Client: My target is a PEP-utilising enzyme mobile domain-containing protein from Myxococcota. How does the starting minibinder sit on it?

Target: MSDTDKAPLARGQGASPGQATGKMVFSPDEVVRLAAEGESVIFVRIETDSEDMPALRVAAGIVTTRGGLTSDAAIVARSLGKPCIAGCSSLVVSYADETLSVRGGVTLKKHHVLSIDGSRGLIFAD

Starting design: SEKTFGEDLRDIATDVIMGAFLIELKYFREIAVEEGDPDKALRRVFEDEGFKAEMRRLLAKGAEAFREALRRFLERLRRQ

Modelled complex:
């Protein structure tokens, strides 16, 4: 089944084009570590700031639940050519539990594989 | 594979330069709401105590990353 036939987990603003598949990770330090081990990682945050630059640089793709096309994550992603979806307001991040939840729906733990389409603003869970 | 020293330096520079730009943009956006003259707004950014603190923290992290990259490079030379 192709990604185009599948219902997305969520939709946001397509902040930087391209497609990426990888383990969902919230901690910037863990993104850097896993990427250094050769793993493909989707960096997921509510928002990012300048201290997240190393994670933004190495992530295969970036998702934020807040912000838009001019957010820090979006700017960095476009500058580095990384797929990015911003403003996914239907998603809820819990840093304490390291989970991503769909409002009224499923809860996914870190390392669950996500695929993102930064051109269309679509997020898929595998 | 292990990054070369040159690759380390490029990555550090990217993180510091992009980080500095994001800090500048953050403070400029806030100050420009109040200050209509963009030249005055920019000067106020560089005088802001929060801006200075974030910049010092960014530069300290960059310096630490550089020292670590250098340490790894020198150890590799000794191994040969």
């Amino acid at each position: 089944m192709s990604d185009t036939d599948k219902a997305p987990l969520a939709r946001g603003q397509g902040a930087s084009p391209g497609q990426a598949t990888g383990k969902m990770v919230f901690s910037p330090d863990e993104v850097v570590r896993l990427a250094a081990e050769g793993e493909s990682v989707i960096f997921v945050r509510i928002e990012t700031d300048s201290e997240d630059m190393p994670a933004l640089r190495v992530a295969a793709g970036i998702v934020t639940t807040r912000g838009g096309l001019t957010s820090d994550a979006a700017i960095v992603a476009r500058s580095l050519g990384k797929p990015c979806i911003a403003g996914c307001s239907s998603l809820v991040v819990s840093y304490a539990d390291e989970t991503l939840s769909v409002r009224g729906g499923v809860t996914l733990k870190k390392h669950h594989v996500l695929s993102i389409d930064g051109s269309r603003g679509l997020i898929f869970a595998d | 594979s292990e990054k070369t020293f040159g690759e380390d330096l490029r990555d550090i520079a990217t993180d510091v330069i992009m980080g500095a730009f994001l800090i500048e943009l953050k403070y400029f956006r806030e100050i420009a709401v109040e200050e209509g003259d963009p030249d005055k707004a920019l000067r106020r950014v560089f005088e802001d105590e929060g801006f200075k603190a974030e910049m010092r923290r960014l530069l300290a992290k960059g310096a630490e990353a550089f020292r670590e990259a250098l340490r790894r490079f020198l150890e590799r030379l000794r191994r040969q």

Consultant: All structures and binding outcomes here are computed predictions, with no assay behind them. The binder leans on its first helix. Its Asp11 and Asp15 form salt bridges with target Arg57, which Thr14 also touches. Its Met18 lies against target Met53, Leu22 against Ser50, Asp72 and Val76, and Ile23 against Ser50. Binder Arg29 hydrogen-bonds to the backbone of target Thr70. From the third helix, the binder's own Arg57 and Lys61 pair with target Glu51.

Client: What does D15Q+M18Q do in the opening round?

Consultant: It is predicted to diminish binding sharply, leaving no reliable pose. Binder Asp15 loses its charge and Met18 turns polar, so both the bridge to target Arg57 and the greasy contact with Met53 may suffer.

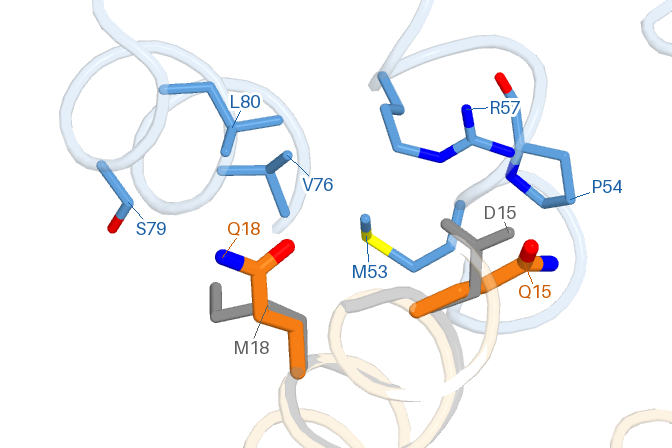
D15Q+M18Q overlaid on the earlier pose near target Met53, Pro54 and Arg57, with old side chains gray, new ones orange and target residues blue. Dashes in these pictures mark polar contacts in a single prediction; the discussion ignores those that don't recur across predictions.

Client: And F21L+R29Y?

Consultant: Predicted binding diminishes greatly, and the placement becomes uncertain. Binder Phe21 only grazes target Ile75, while Arg29 holds the Thr70 backbone. Tyrosine may be unable to copy that bond, though either substitution could be responsible.

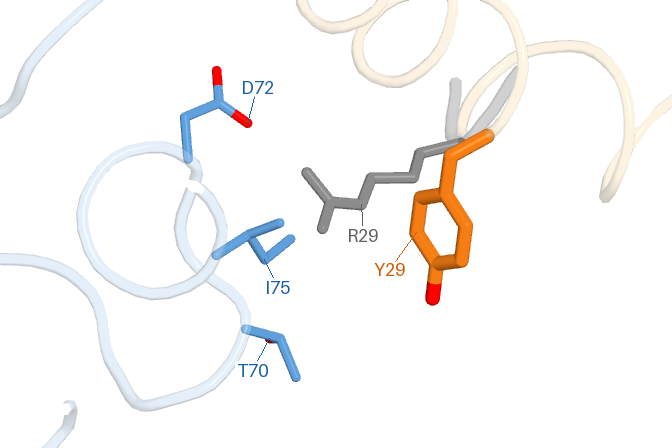
R29Y beside target Thr70, Asp72 and Ile75.

Client: What about G19A+V33P?

Consultant: This pair is predicted to boost binding and becomes the baseline. Binder Gly19 hardly reaches the target, whereas alanine rests on target Ser50. Its methyl plausibly fills a small gap and steadies the helix. Position 33 makes no lasting contact either way, but proline may still contribute.

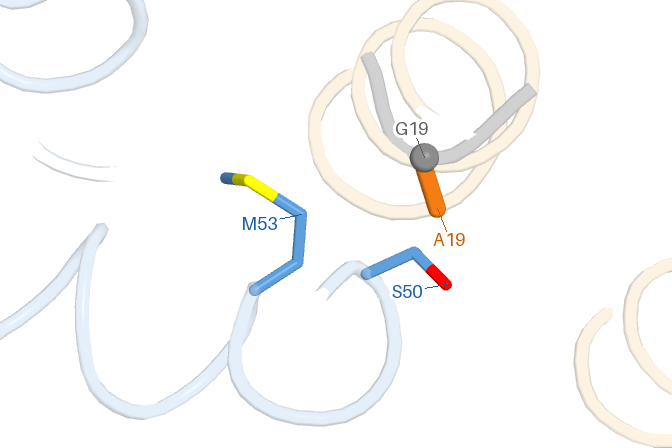
G19A beside target Ser50 and Met53.

Client: How does A19N+R57L fare?

Consultant: It is predicted to diminish binding. Binder Asn19 gains a hydrogen bond to the target's Ser50 backbone and touches Met53, but binder Leu22 and Ile23 come off Ser50. Leucine at binder position 57 also gives up the Glu51 salt bridge. The new bond apparently cannot cover those losses.

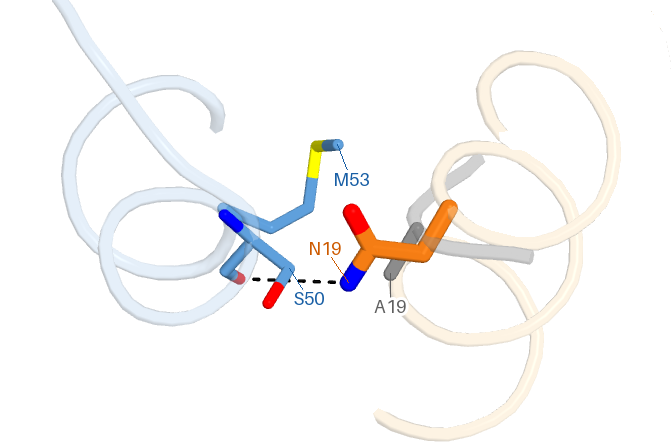
A19N beside target Ser50 and Met53.

Client: Does L25V alone change anything?

Consultant: Yes, it is expected to diminish binding severely. Binder Leu25 merely brushes target Ile75, and valine loses that touch. So faint a contact hardly explains the drop; perhaps the shorter, branched side chain also unsettles the helix.

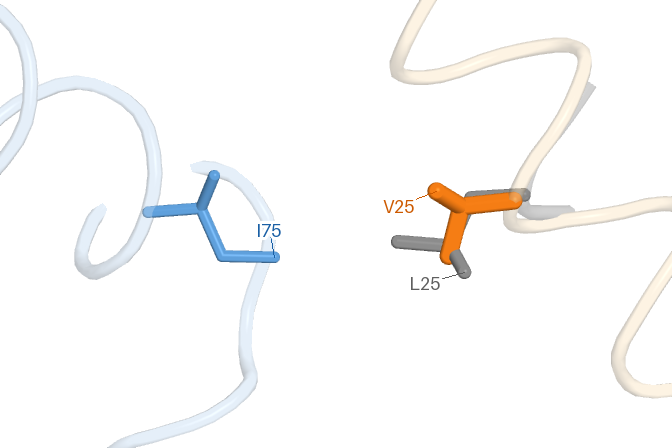
L25V near target Ile75.

Client: What follows from L22T+K61H?

Consultant: Modelled binding diminishes steeply, with no dependable pose. Binder Leu22 spans target Ser50, Asp72 and Val76, which small, polar threonine probably cannot do. Binder Lys61 scarcely reaches Glu51 in this baseline, making position 22 the likelier cause.

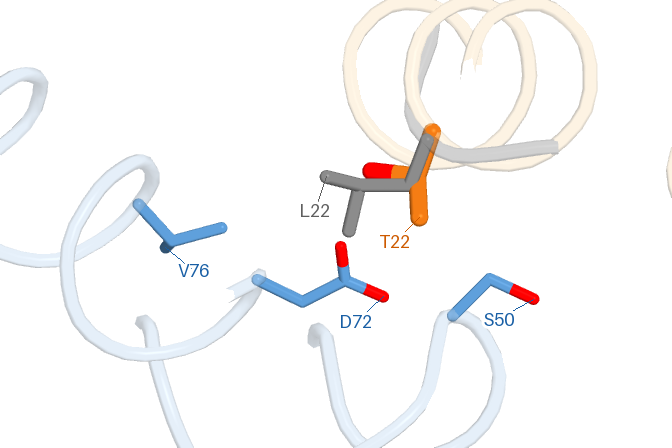
L22T overlaid on the earlier pose near target Ser50, Asp72 and Val76.

Client: And D11W+R29S?

Consultant: They are predicted to diminish binding heavily, and the binder finds no clear position. Tryptophan cannot replace the salt bridge from binder Asp11 to target Arg57. Serine is probably too short to stand in for binder Arg29, which here bonds to both Thr70 and Asp72.

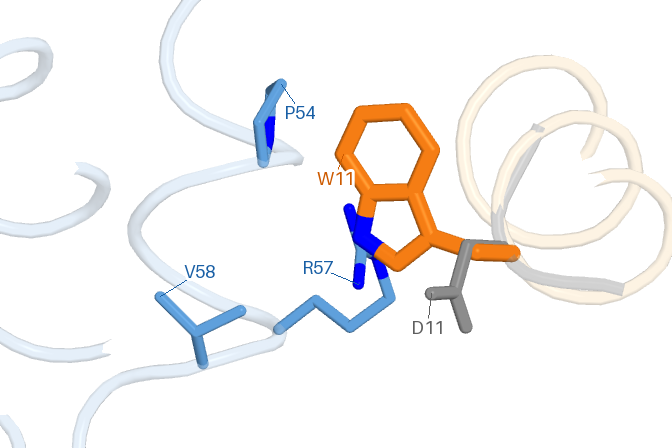
D11W overlaid on the earlier pose near target Pro54, Arg57 and Val58.

Client: What does D39A do?

Consultant: It is predicted to boost binding, so it joins the baseline. Binder position 39, in the second helix, has no stable target contact before or after. The interface offers no explanation, although alanine generally suits helices better than aspartate.

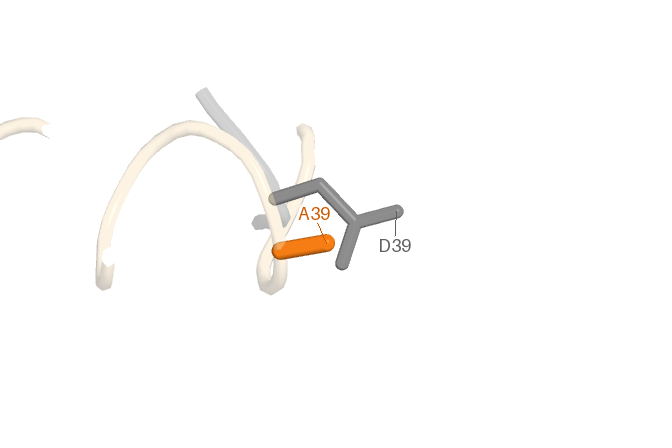
D39A, with no target residue near enough to show.

Client: How about T14W+R29Q?

Consultant: A large predicted loss: binding diminishes. Binder Trp14 keeps threonine's contact with target Arg57 and adds Met53 and Leu80, but Gln29 lets go of Thr70. Binder Asp15 stops packing against target Arg57, and Leu22 trades Ser50 and Val76 for Ile75. The bulky ring or the lost anchor may be shifting the helix.

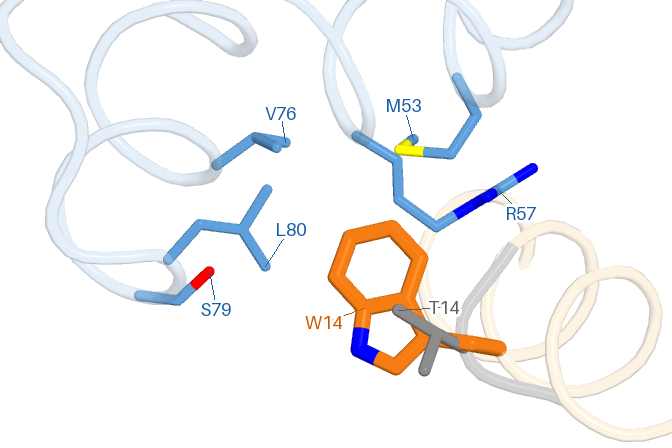
T14W among target Met53, Arg57, Val76, Ser79 and Leu80.

Client: And D11Y+K61L?

Consultant: Together they are predicted to diminish binding drastically, without a trustworthy pose. Binder Asp11 pairs with target Arg57 and binder Lys61 with Glu51. Neither replacement is charged, so losing both bridges is a plausible cause.

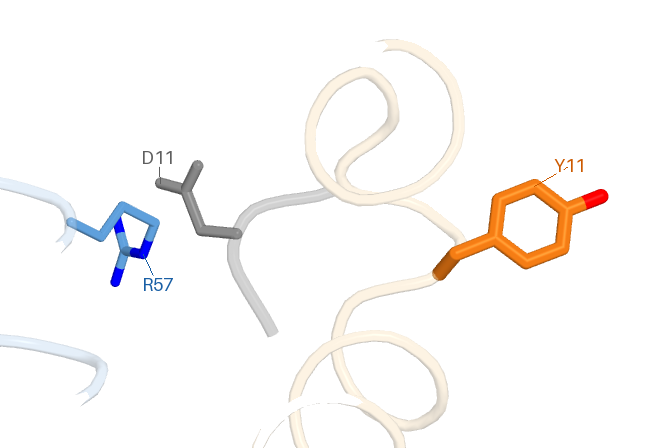
D11Y overlaid on the earlier pose near target Arg57.

Client: What happens with D11N+M18F+R29Y?

Consultant: Computed binding diminishes greatly, and no firm pose emerges. The binder loses the charge facing target Arg57 and the arginine holding Thr70, while a ring replaces methionine against Met53 and Val76. This round cannot separate those effects.

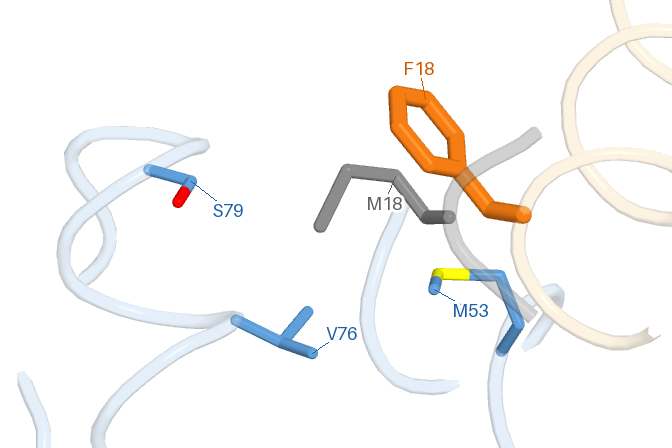
M18F beside target Met53, Val76 and Ser79.

Client: And M18F+E24V?

Consultant: That combination is predicted to boost binding and is carried forward. Binder Phe18 keeps target Met53 and exchanges Val76 for Ser79 and Leu80, a largely nonpolar patch that should suit a ring. Binder position 24 stays off the target, though its share is unknown. The previous round's loss now looks more attributable to D11N, R29Y or both.

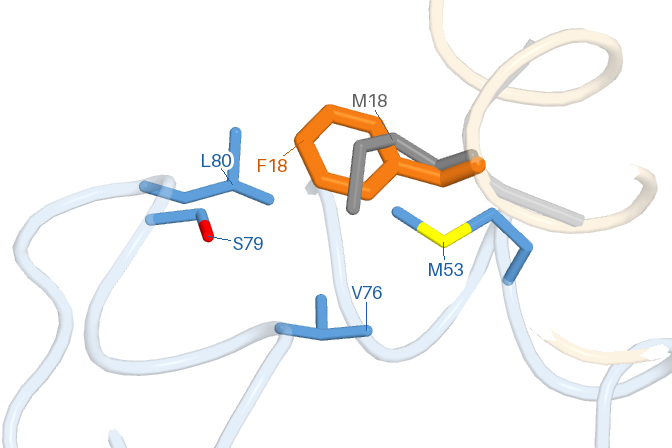
M18F among target Met53, Val76, Ser79 and Leu80.

Client: What about D15N+A19Q+R29F?

Consultant: Binding is predicted to diminish markedly, with the pose unresolved. Binder Asp15 and Arg29 bridge to target Arg57 and Asp72 respectively, and both charges disappear. Glutamine may also crowd target Ser50 where alanine fits.

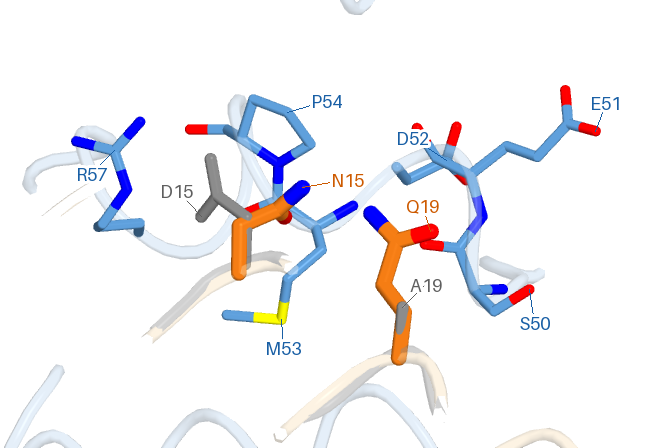
D15N+A19Q overlaid on the earlier pose near target Ser50, Met53, Pro54 and Arg57.

Client: How does D11T+A19N+R57K come out?

Consultant: It is expected to diminish binding strongly, giving no convincing placement. Threonine cannot form a salt bridge with target Arg57, and asparagine again adds bulk by Ser50. Binder position 57, only just reaching Glu51 here, keeps its charge and seems less suspect.

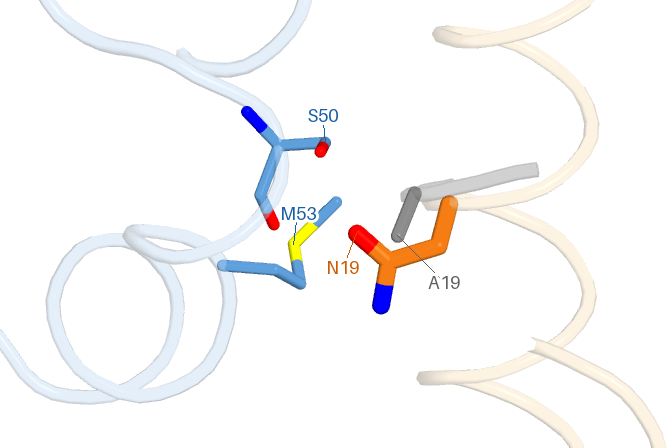
A19N near target Ser50 and Met53.

Client: And D11E+L22E+L25H?

Consultant: Predicted binding diminishes sharply, and the pose is in doubt. Binder Glu11 stays acidic, but Glu22 would put a negative charge beside target Asp72 and nonpolar Val76. Histidine also replaces a leucine that skims Asp72 and Ile75. Whether glutamate alone would serve at position 11 remains open.

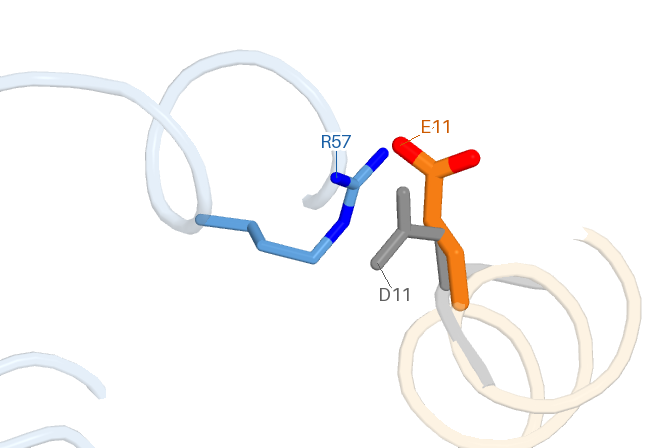
D11E overlaid on the earlier pose near target Arg57.

Client: What does D15V+L25I+R57K do?

Consultant: It is predicted to diminish binding substantially, with no settled pose. Valine removes binder Asp15's bridge to target Arg57. Isoleucine, like valine earlier, branches close to the backbone at binder position 25 and may strain the helix. The lysine affects only a marginal contact with target Glu51.

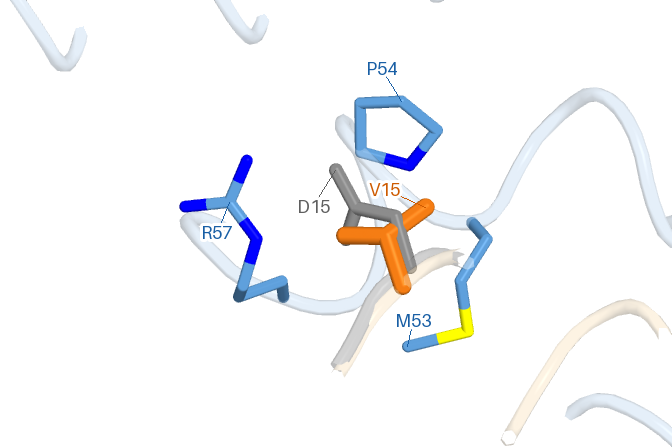
D15V overlaid on the earlier pose near target Met53, Pro54 and Arg57.

Client: And E30K+R71A?

Consultant: Predicted binding is essentially unchanged, so the baseline stays. Neither binder position engages the target before or after, which fits the outcome.

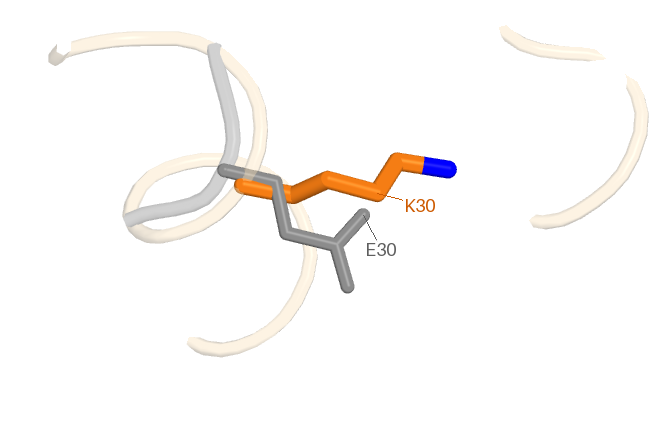
E30K, with no target residue within drawing distance.

Client: What about G62A+R71A+L74R?

Consultant: These are predicted to boost binding and become the baseline. All three lie in the binder's third helix without persistent target contacts, so the interface does not explain the gain. Alanine in place of glycine might stiffen that helix. R71A brings no gain alongside E30K, hinting at G62A or L74R without isolating either.

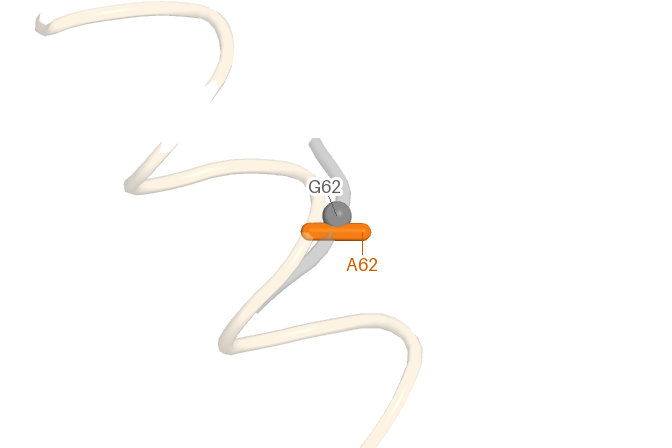
G62A, with no target residue close by.

Client: Which design is best overall?

Consultant: That one, combining G19A+V33P+D39A+M18F+E24V+G62A+R71A+L74R. It has a confidently modelled interface and is predicted to bind far better than the start.

Final design: SEKTFGEDLRDIATDVIFAAFLIVLKYFREIAPEEGDPAKALRRVFEDEGFKAEMRRLLAKAAEAFREALARFRERLRRQ

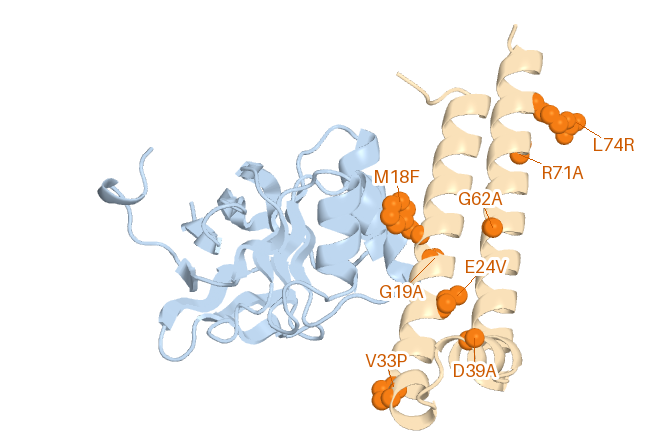
The final complex, with the target pale blue, the binder pale orange and side chains that differ from the start as orange spheres.

Client: So what does this target want from a binder?

Consultant: The predictions favor a helix with a nonpolar middle and charged anchors on either side. Binder Asp11 and Asp15 meet target Arg57, while binder Arg29 holds the Thr70 backbone and Asp72. Between them, the favored residues are phenylalanine at 18 against target Met53, Ser79 and Leu80, small alanine at 19 against Ser50, and leucine at 22 across Ser50, Asp72 and Val76. Positive side chains at binder positions 57 and 61 complement target Glu51, though less consistently.

The predictions disfavor neutralizing the anchors, polar residues at 18 or 22, and extra bulk at 14 or 19, with the caution that these are all seen in combinations. Binder Leu25 is worth keeping despite its light contact, and positions away from the target deserve attention too, since they can raise predicted binding.